# Side-chain replacements in a minibinder for FliJ

The target was the flagellar protein FliJ: MDNALEFLLEQAKEKENQAVLALNKANAELQGYYEQVAQIEKYRLDYCQQLVDRGKAGLTASQYGHLNRFLTQLDDTLSKQKEAEGHFKSQVDNCQEYWMELRKQRKSYEWLMEKKQKEKAKLQDQREQKQMDEFSTLLYSRQRR

The starting minibinder was: MSDLTPAQRRLAERVLRHPRLPREARRRLRRVLDRPASRHIAISLLESADRGSEDDLVHAAAFLAEVLGR

All structures here were computed rather than measured, so every effect on binding is a prediction.

1. Grafting A37E onto the starting design improved its predicted grip on the target. In the loop before the binder's third helix, Ala37 had touched the target's Gly32. The longer glutamate also reached Tyr33, which may have outweighed the lost contact between binder His40 and target Phe88. This candidate became the working design.

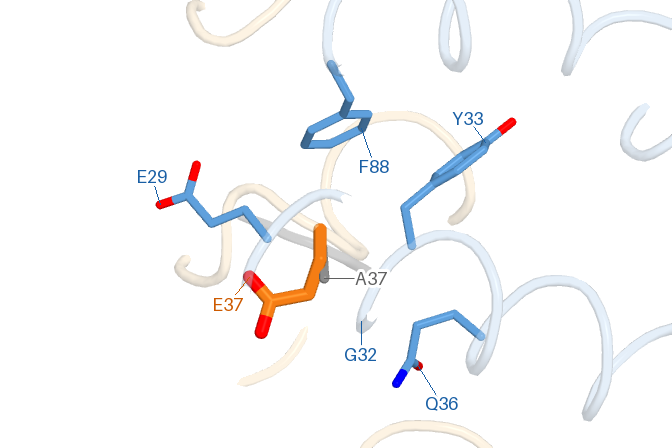
A37E, with the old side chain in gray, the new one in orange, and target residues including Gly32, Tyr33 and Phe88 in blue. In every panel, a dashed line is a polar contact in that particular model; the text counts only contacts that most of the models share.

2. In terms of predicted binding, S2P with H40P made the binder superior to the working design. Position 2, in the N-terminal loop, had no lasting target contact either way, and Pro40 rested on target Ala84 as histidine had. The contacts did not explain the gain, though proline can stiffen a loop or the start of a helix. Both replacements were carried forward.

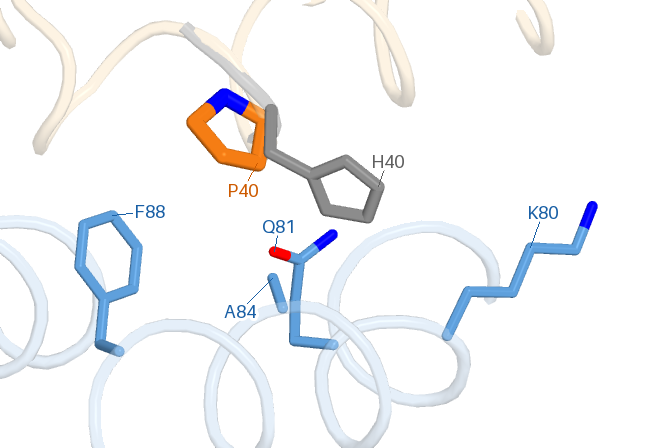
H40P beside target Ala84 and Phe88.

3. By the model's reckoning, the S38T candidate was a much weaker binder than the working design. Serine and threonine both lay against target Gln36 at the start of the third helix. With that contact intact, the cause was unclear, though threonine's extra methyl group may have fitted the local backbone poorly.

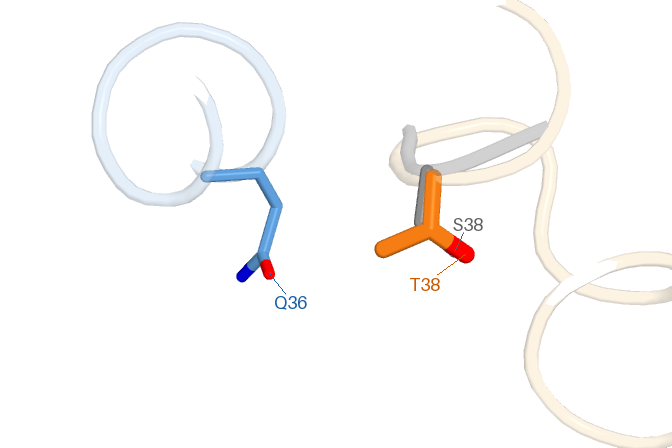
S38T beside target Gln36.

4. A60Y, compared with the working design, was predicted to reduce affinity sharply. Ala60, in the fourth helix, had only grazed target Phe70, and the tyrosine candidate could not be placed reliably on the target. There was probably too little room for an aromatic ring.

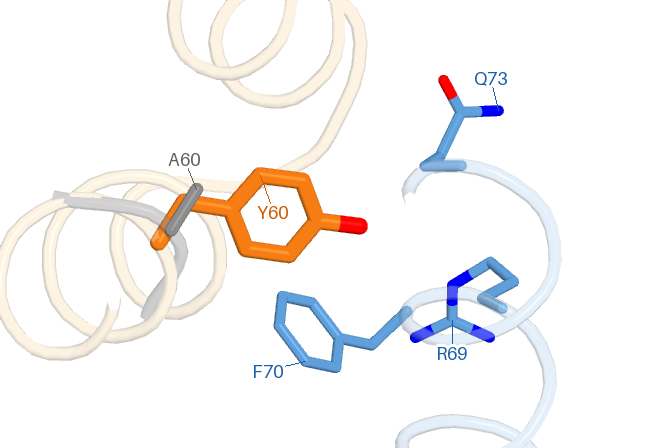
A60Y near target Arg69, Phe70 and Gln73.

5. With D56N in place, the working design remained by far the better predicted binder. Asp56, in the fourth helix, had formed a salt bridge with target Arg69. Asparagine still touched the arginine but could not pair charges with it, and binder Ser48 lost its hydrogen bond to target Asp76. Since the side chains are similar in size, the negative charge was probably what mattered.

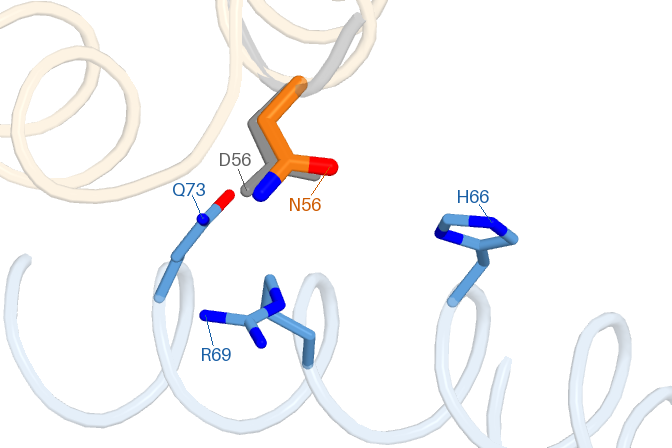
D56N near target Arg69 and Gln73.

6. Given R70Y, the candidate was expected to fall short of the working design in binding. The binder's C-terminal arginine had hydrogen-bonded to target Tyr43. The new tyrosine bonded to target Gln36 instead, while binder Leu68 lost contact with that glutamine, apparently a poor exchange.

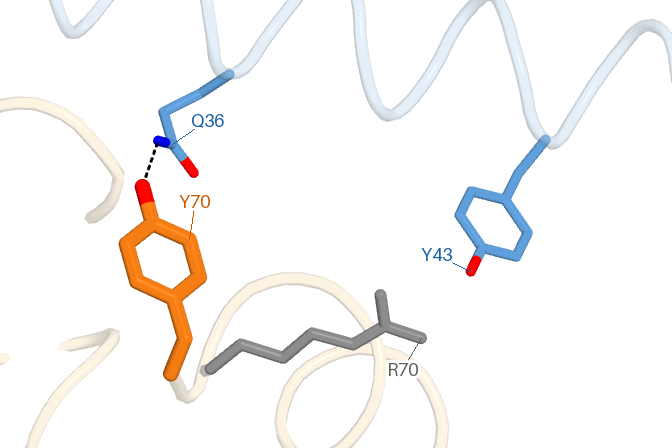
R70Y with target Gln36 and Tyr43.

7. Grafting E37F, S44Y and L45H onto the working design greatly loosened its predicted grip, leaving no trustworthy pose. Loop residue Glu37 had lain on target Gly32 and Tyr33. In the third helix, Ser44 had skimmed target Thr77, Lys80 and Gln81, and Leu45 had nestled against Phe70, Gln73, Leu74 and Thr77. A polar histidine on that largely hydrophobic patch was a plausible culprit, but so were the other new rings.

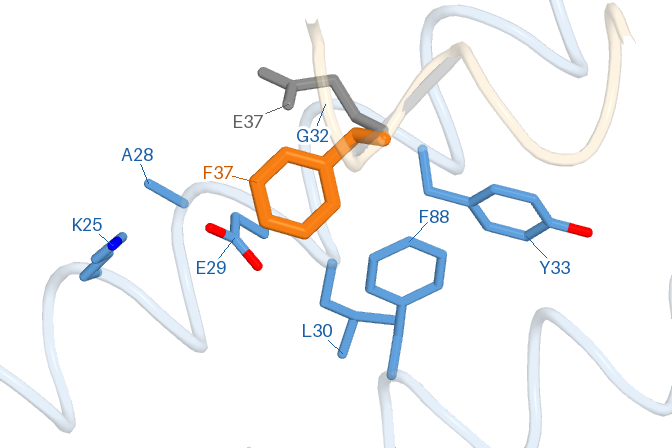
E37F, laid onto the earlier design's pose, near target Glu29, Gly32 and Tyr33.

8. For binding the target, S44Q presumably made the candidate inferior to the working design. Where serine had made only glancing contacts, glutamine formed a hydrogen bond with target Gln81. The contacts did not explain the decline, although fixing a flexible polar side chain in place and stripping away its water can cost more than a bond returns.

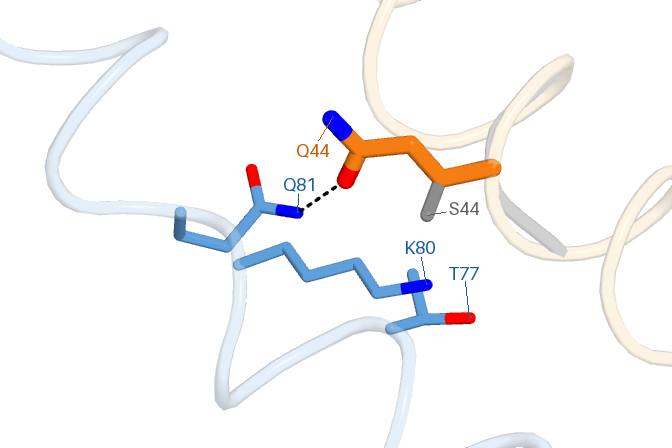
S44Q beside target Thr77, Lys80 and Gln81.

9. The model judged the candidate with S48D and D56Q a far weaker binder than the working design, and found no dependable pose. Ser48, in the third helix, had touched target Gln73 and hydrogen-bonded to Asp76, which would tend to repel an aspartate. Gln56 also lacked the charge to pair with target Arg69. Either change could have hurt.

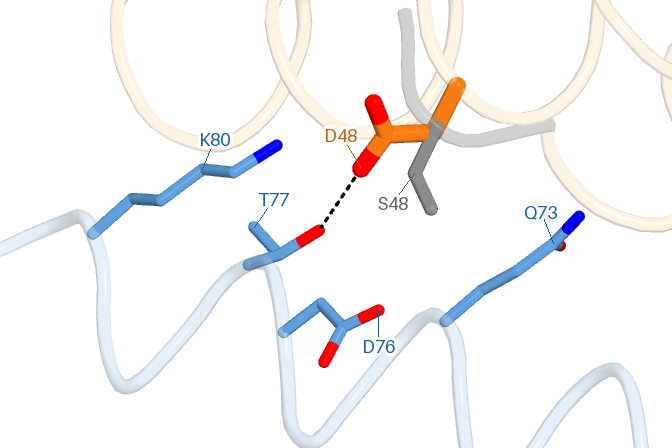
S48D near target Gln73, Asp76 and Lys80.

10. Relative to the working design, A49F was predicted to lower affinity greatly. Ala49, in the third helix, had just brushed target Gln73, whereas phenylalanine pressed on both Phe70 and Gln73. Binder Val67 gained target Gln39 and Ile40, but binder Ile41 lost Tyr33, Gln36 and Val37. The ring may have levered the helix's other end out of position.

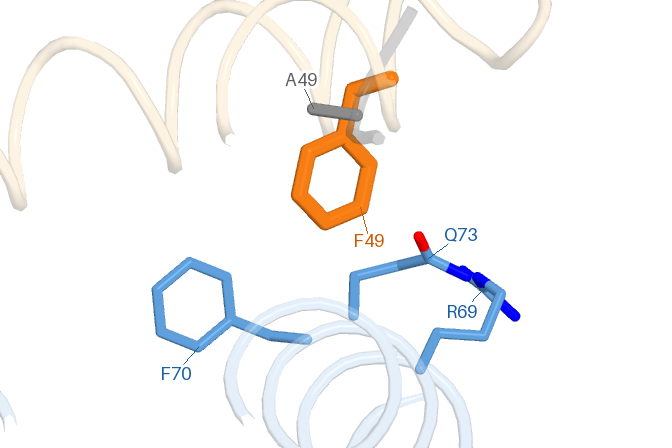
A49F beside target Phe70 and Gln73.

11. With D34A, S44G and G52D in place, the working design was roughly matched in predicted binding. Position 34, in the second helix, made no steady target contact either way, and Gly44 only brushed target Thr77. Asp52, at the end of the third helix, added contact with target Arg69 and a hydrogen bond to Gln73, while binder Leu68 lost target Gln36. Gains and losses may have cancelled, and the replacements were not kept.

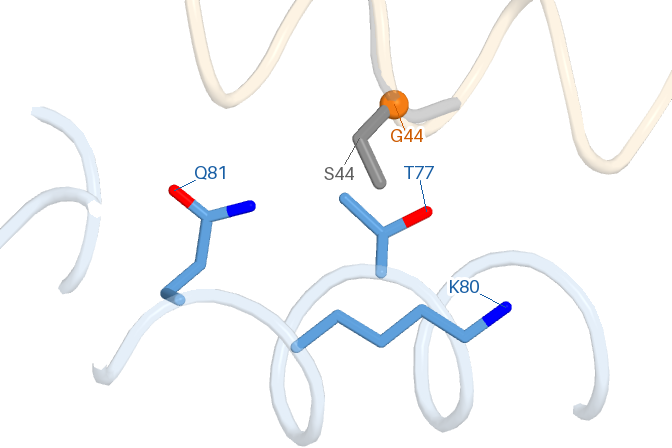
S44G near target Thr77, Lys80 and Gln81.

12. Given S38T, R51N and R70L, the candidate was expected to bind far less well than the working design. Its placement was uncertain. Arg51, in the third helix, had formed a salt bridge with target Asp76 despite the nearby positive Lys80. Asparagine could not reproduce that, nor could Leu70 hydrogen-bond to target Tyr43. However, S38T alone had already fared badly, so the cost of the others was unknown.

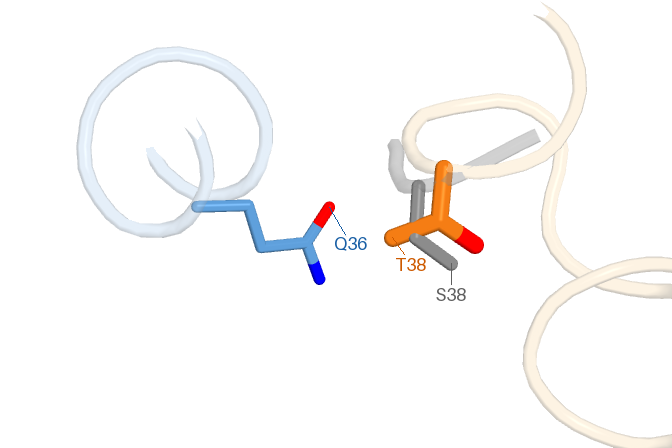
S38T next to target Gln36.

13. Adding I41R and S53T to the working design severely weakened its modelled hold, and no convincing pose emerged. Ile41, in the third helix, had sat against target Tyr33, Gln36, Val37 and Ile40, a mostly nonpolar surface ill suited to a charge. Loop residue Ser53 had scarcely reached target Arg69, making I41R the likelier cause, though unproven.

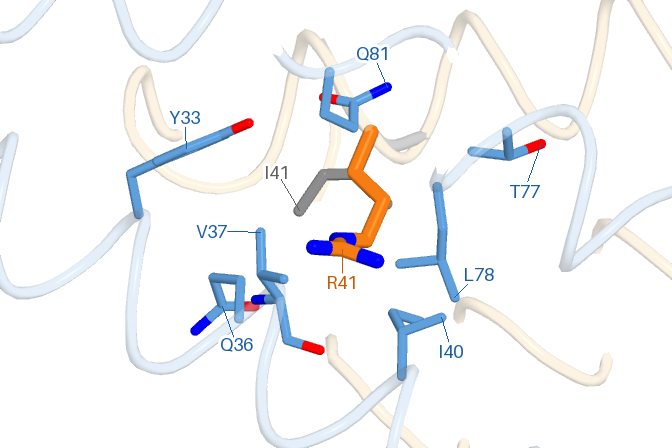
I41R, laid onto the earlier design's pose, near target Tyr33, Gln36, Val37 and Ile40.

14. As for predicted binding, P36E, P40A and F63W left the binder far inferior to the working design, without a reliable pose. Loop residue Pro36 had touched target Glu29, which could repel a glutamate, and Pro40 had touched Ala84. Phe63, in the fourth helix, had been surrounded by target Ile40, Tyr43, Tyr47, Phe70 and Leu74, where tryptophan may have been too large. The effects could not be separated.

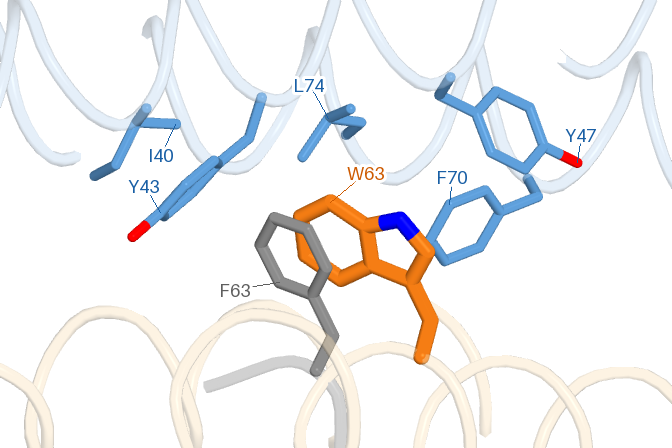
F63W among target Ile40, Tyr43, Tyr47, Phe70 and Leu74.

15. By the model's estimate, the candidate with E37R and S44K bound much more weakly than the working design. It had no well-defined position on the target. Arg37 reversed the charge beside target Gly32 and Tyr33, while Lys44 put a long, positive side chain near target Lys80. Repulsion there was plausible, and glutamine at 44 had also hurt, but neither new replacement was tested alone.

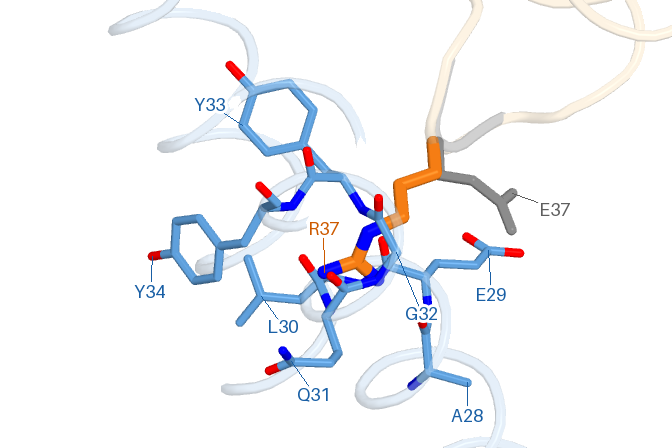
E37R, laid onto the earlier design's pose, near target Glu29, Gly32 and Tyr33.

16. I41V, L68F and R70E, compared with the working design, were predicted to cut affinity steeply, and the pose became unreliable. Valine shortened the side chain facing target Val37 and Ile40. Phenylalanine added bulk where Leu68, in the fourth helix, had met target Gln36 and Ile40. Glu70 removed the arginine that had bonded to target Tyr43. Any of these might have spoiled the fit.

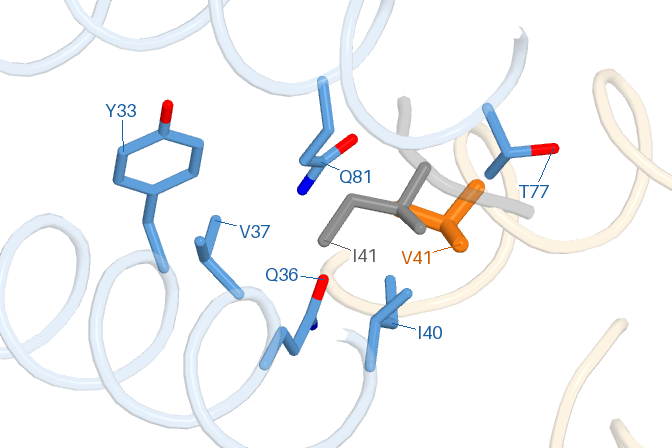
I41V near target Tyr33, Gln36, Val37 and Ile40.

17. With P40A, R51K and A60P in place, the working design stayed well ahead in predicted binding. The candidate could not be positioned with confidence. Ala40 removed the ring beside target Ala84, and Lys51 kept the charge that had paired with target Asp76. Pro60, near target Phe70, was the main suspect, since proline within a helix breaks backbone hydrogen bonding.

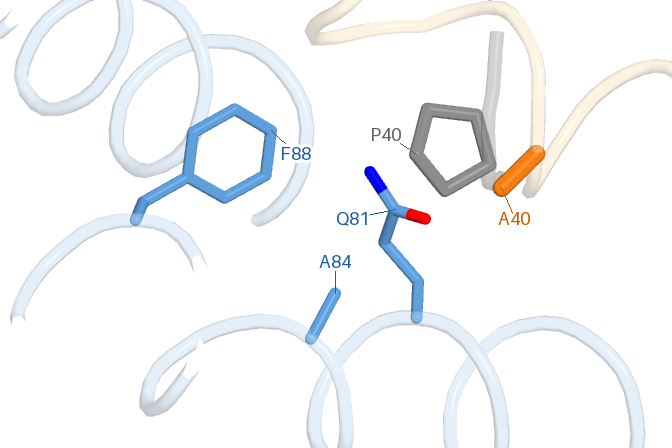
P40A near target Gln81, Ala84 and Phe88.

18. Given M1P, F63M and E66R, the candidate was expected to surpass the working design in binding. At the N-terminus, Pro1 met target Phe88, where methionine had made no steady contact. Met63 kept target Ile40, Tyr43 and Phe70 but gave up Tyr47 and Leu74. Arg66, also in the fourth helix, grazed target Tyr43, which glutamate had not steadily reached. Binder Val67 and Leu68 gained target Gln39, and binder Asp56 gained Gln73, while Ile41 lost Tyr33 and Gln36. A flexible methionine may have let the helix settle closer, but no replacement could be credited alone. All three were carried forward.

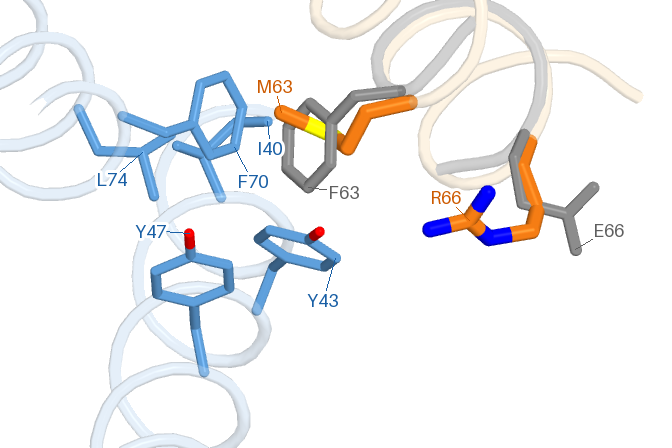
F63M and E66R with target Ile40, Tyr43 and Phe70.

19. Grafting I41H onto the new working design greatly loosened its predicted grip. Ile41 had rested on target Val37, Ile40 and Gln81. With histidine, the binder adopted a different pose, in which His41 touched and hydrogen-bonded to target Lys56. The polar ring apparently could not stand in for isoleucine at the original site.

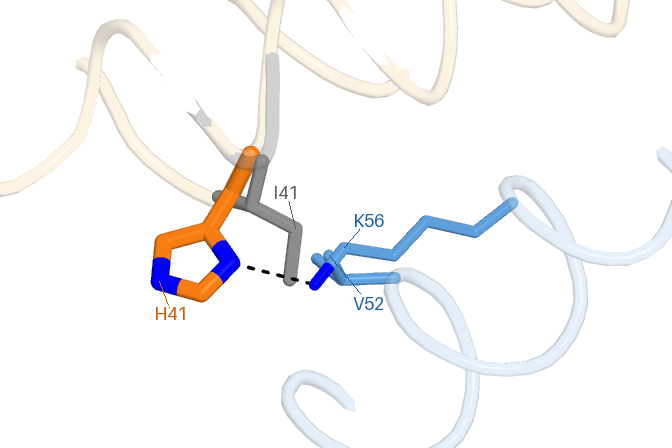
I41H, with the old binder laid onto the new pose, near target Val52 and Lys56.

The best design overall was candidate 18, which carried M1P, S2P, A37E, H40P, F63M and E66R. It had a confidently modelled interface and was predicted to bind far better than the start.

Its sequence was: PPDLTPAQRRLAERVLRHPRLPREARRRLRRVLDRPESRPIAISLLESADRGSEDDLVHAAAMLARVLGR

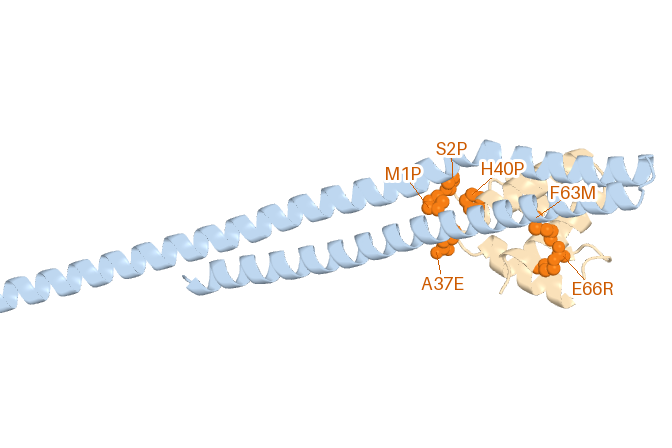
The final complex, with the target in pale blue, the binder in pale orange, and side chains that differ from the start as orange spheres.

Against FliJ, the predictions favored a hydrophobic center supplied by the binder's third and fourth helices. Ile41 covered target Val37 and Ile40, Leu45 covered Phe70 and Leu74, and Met63 met Ile40, Tyr43 and Phe70, with binder Val67 and Leu68 alongside. Around that center, they favored a negative charge at binder position 56 for target Arg69 and serine at 38 beside target Gln36. Binder Ser48 and Arg51 both engaged target Asp76, though neither was tested alone. Glutamate at 37 helped, and prolines at 1, 2 and 40, near target Ala84, His87 and Phe88, arrived in favorable combinations.

The predictions argued against aromatic bulk at binder positions 49 and 60, long side chains at 44, and polar or charged ones at 41. They also disfavored threonine at 38, a neutral residue at 56 and tyrosine in place of Arg70. A new contact counted for little in the models when it came at the expense of the existing fit.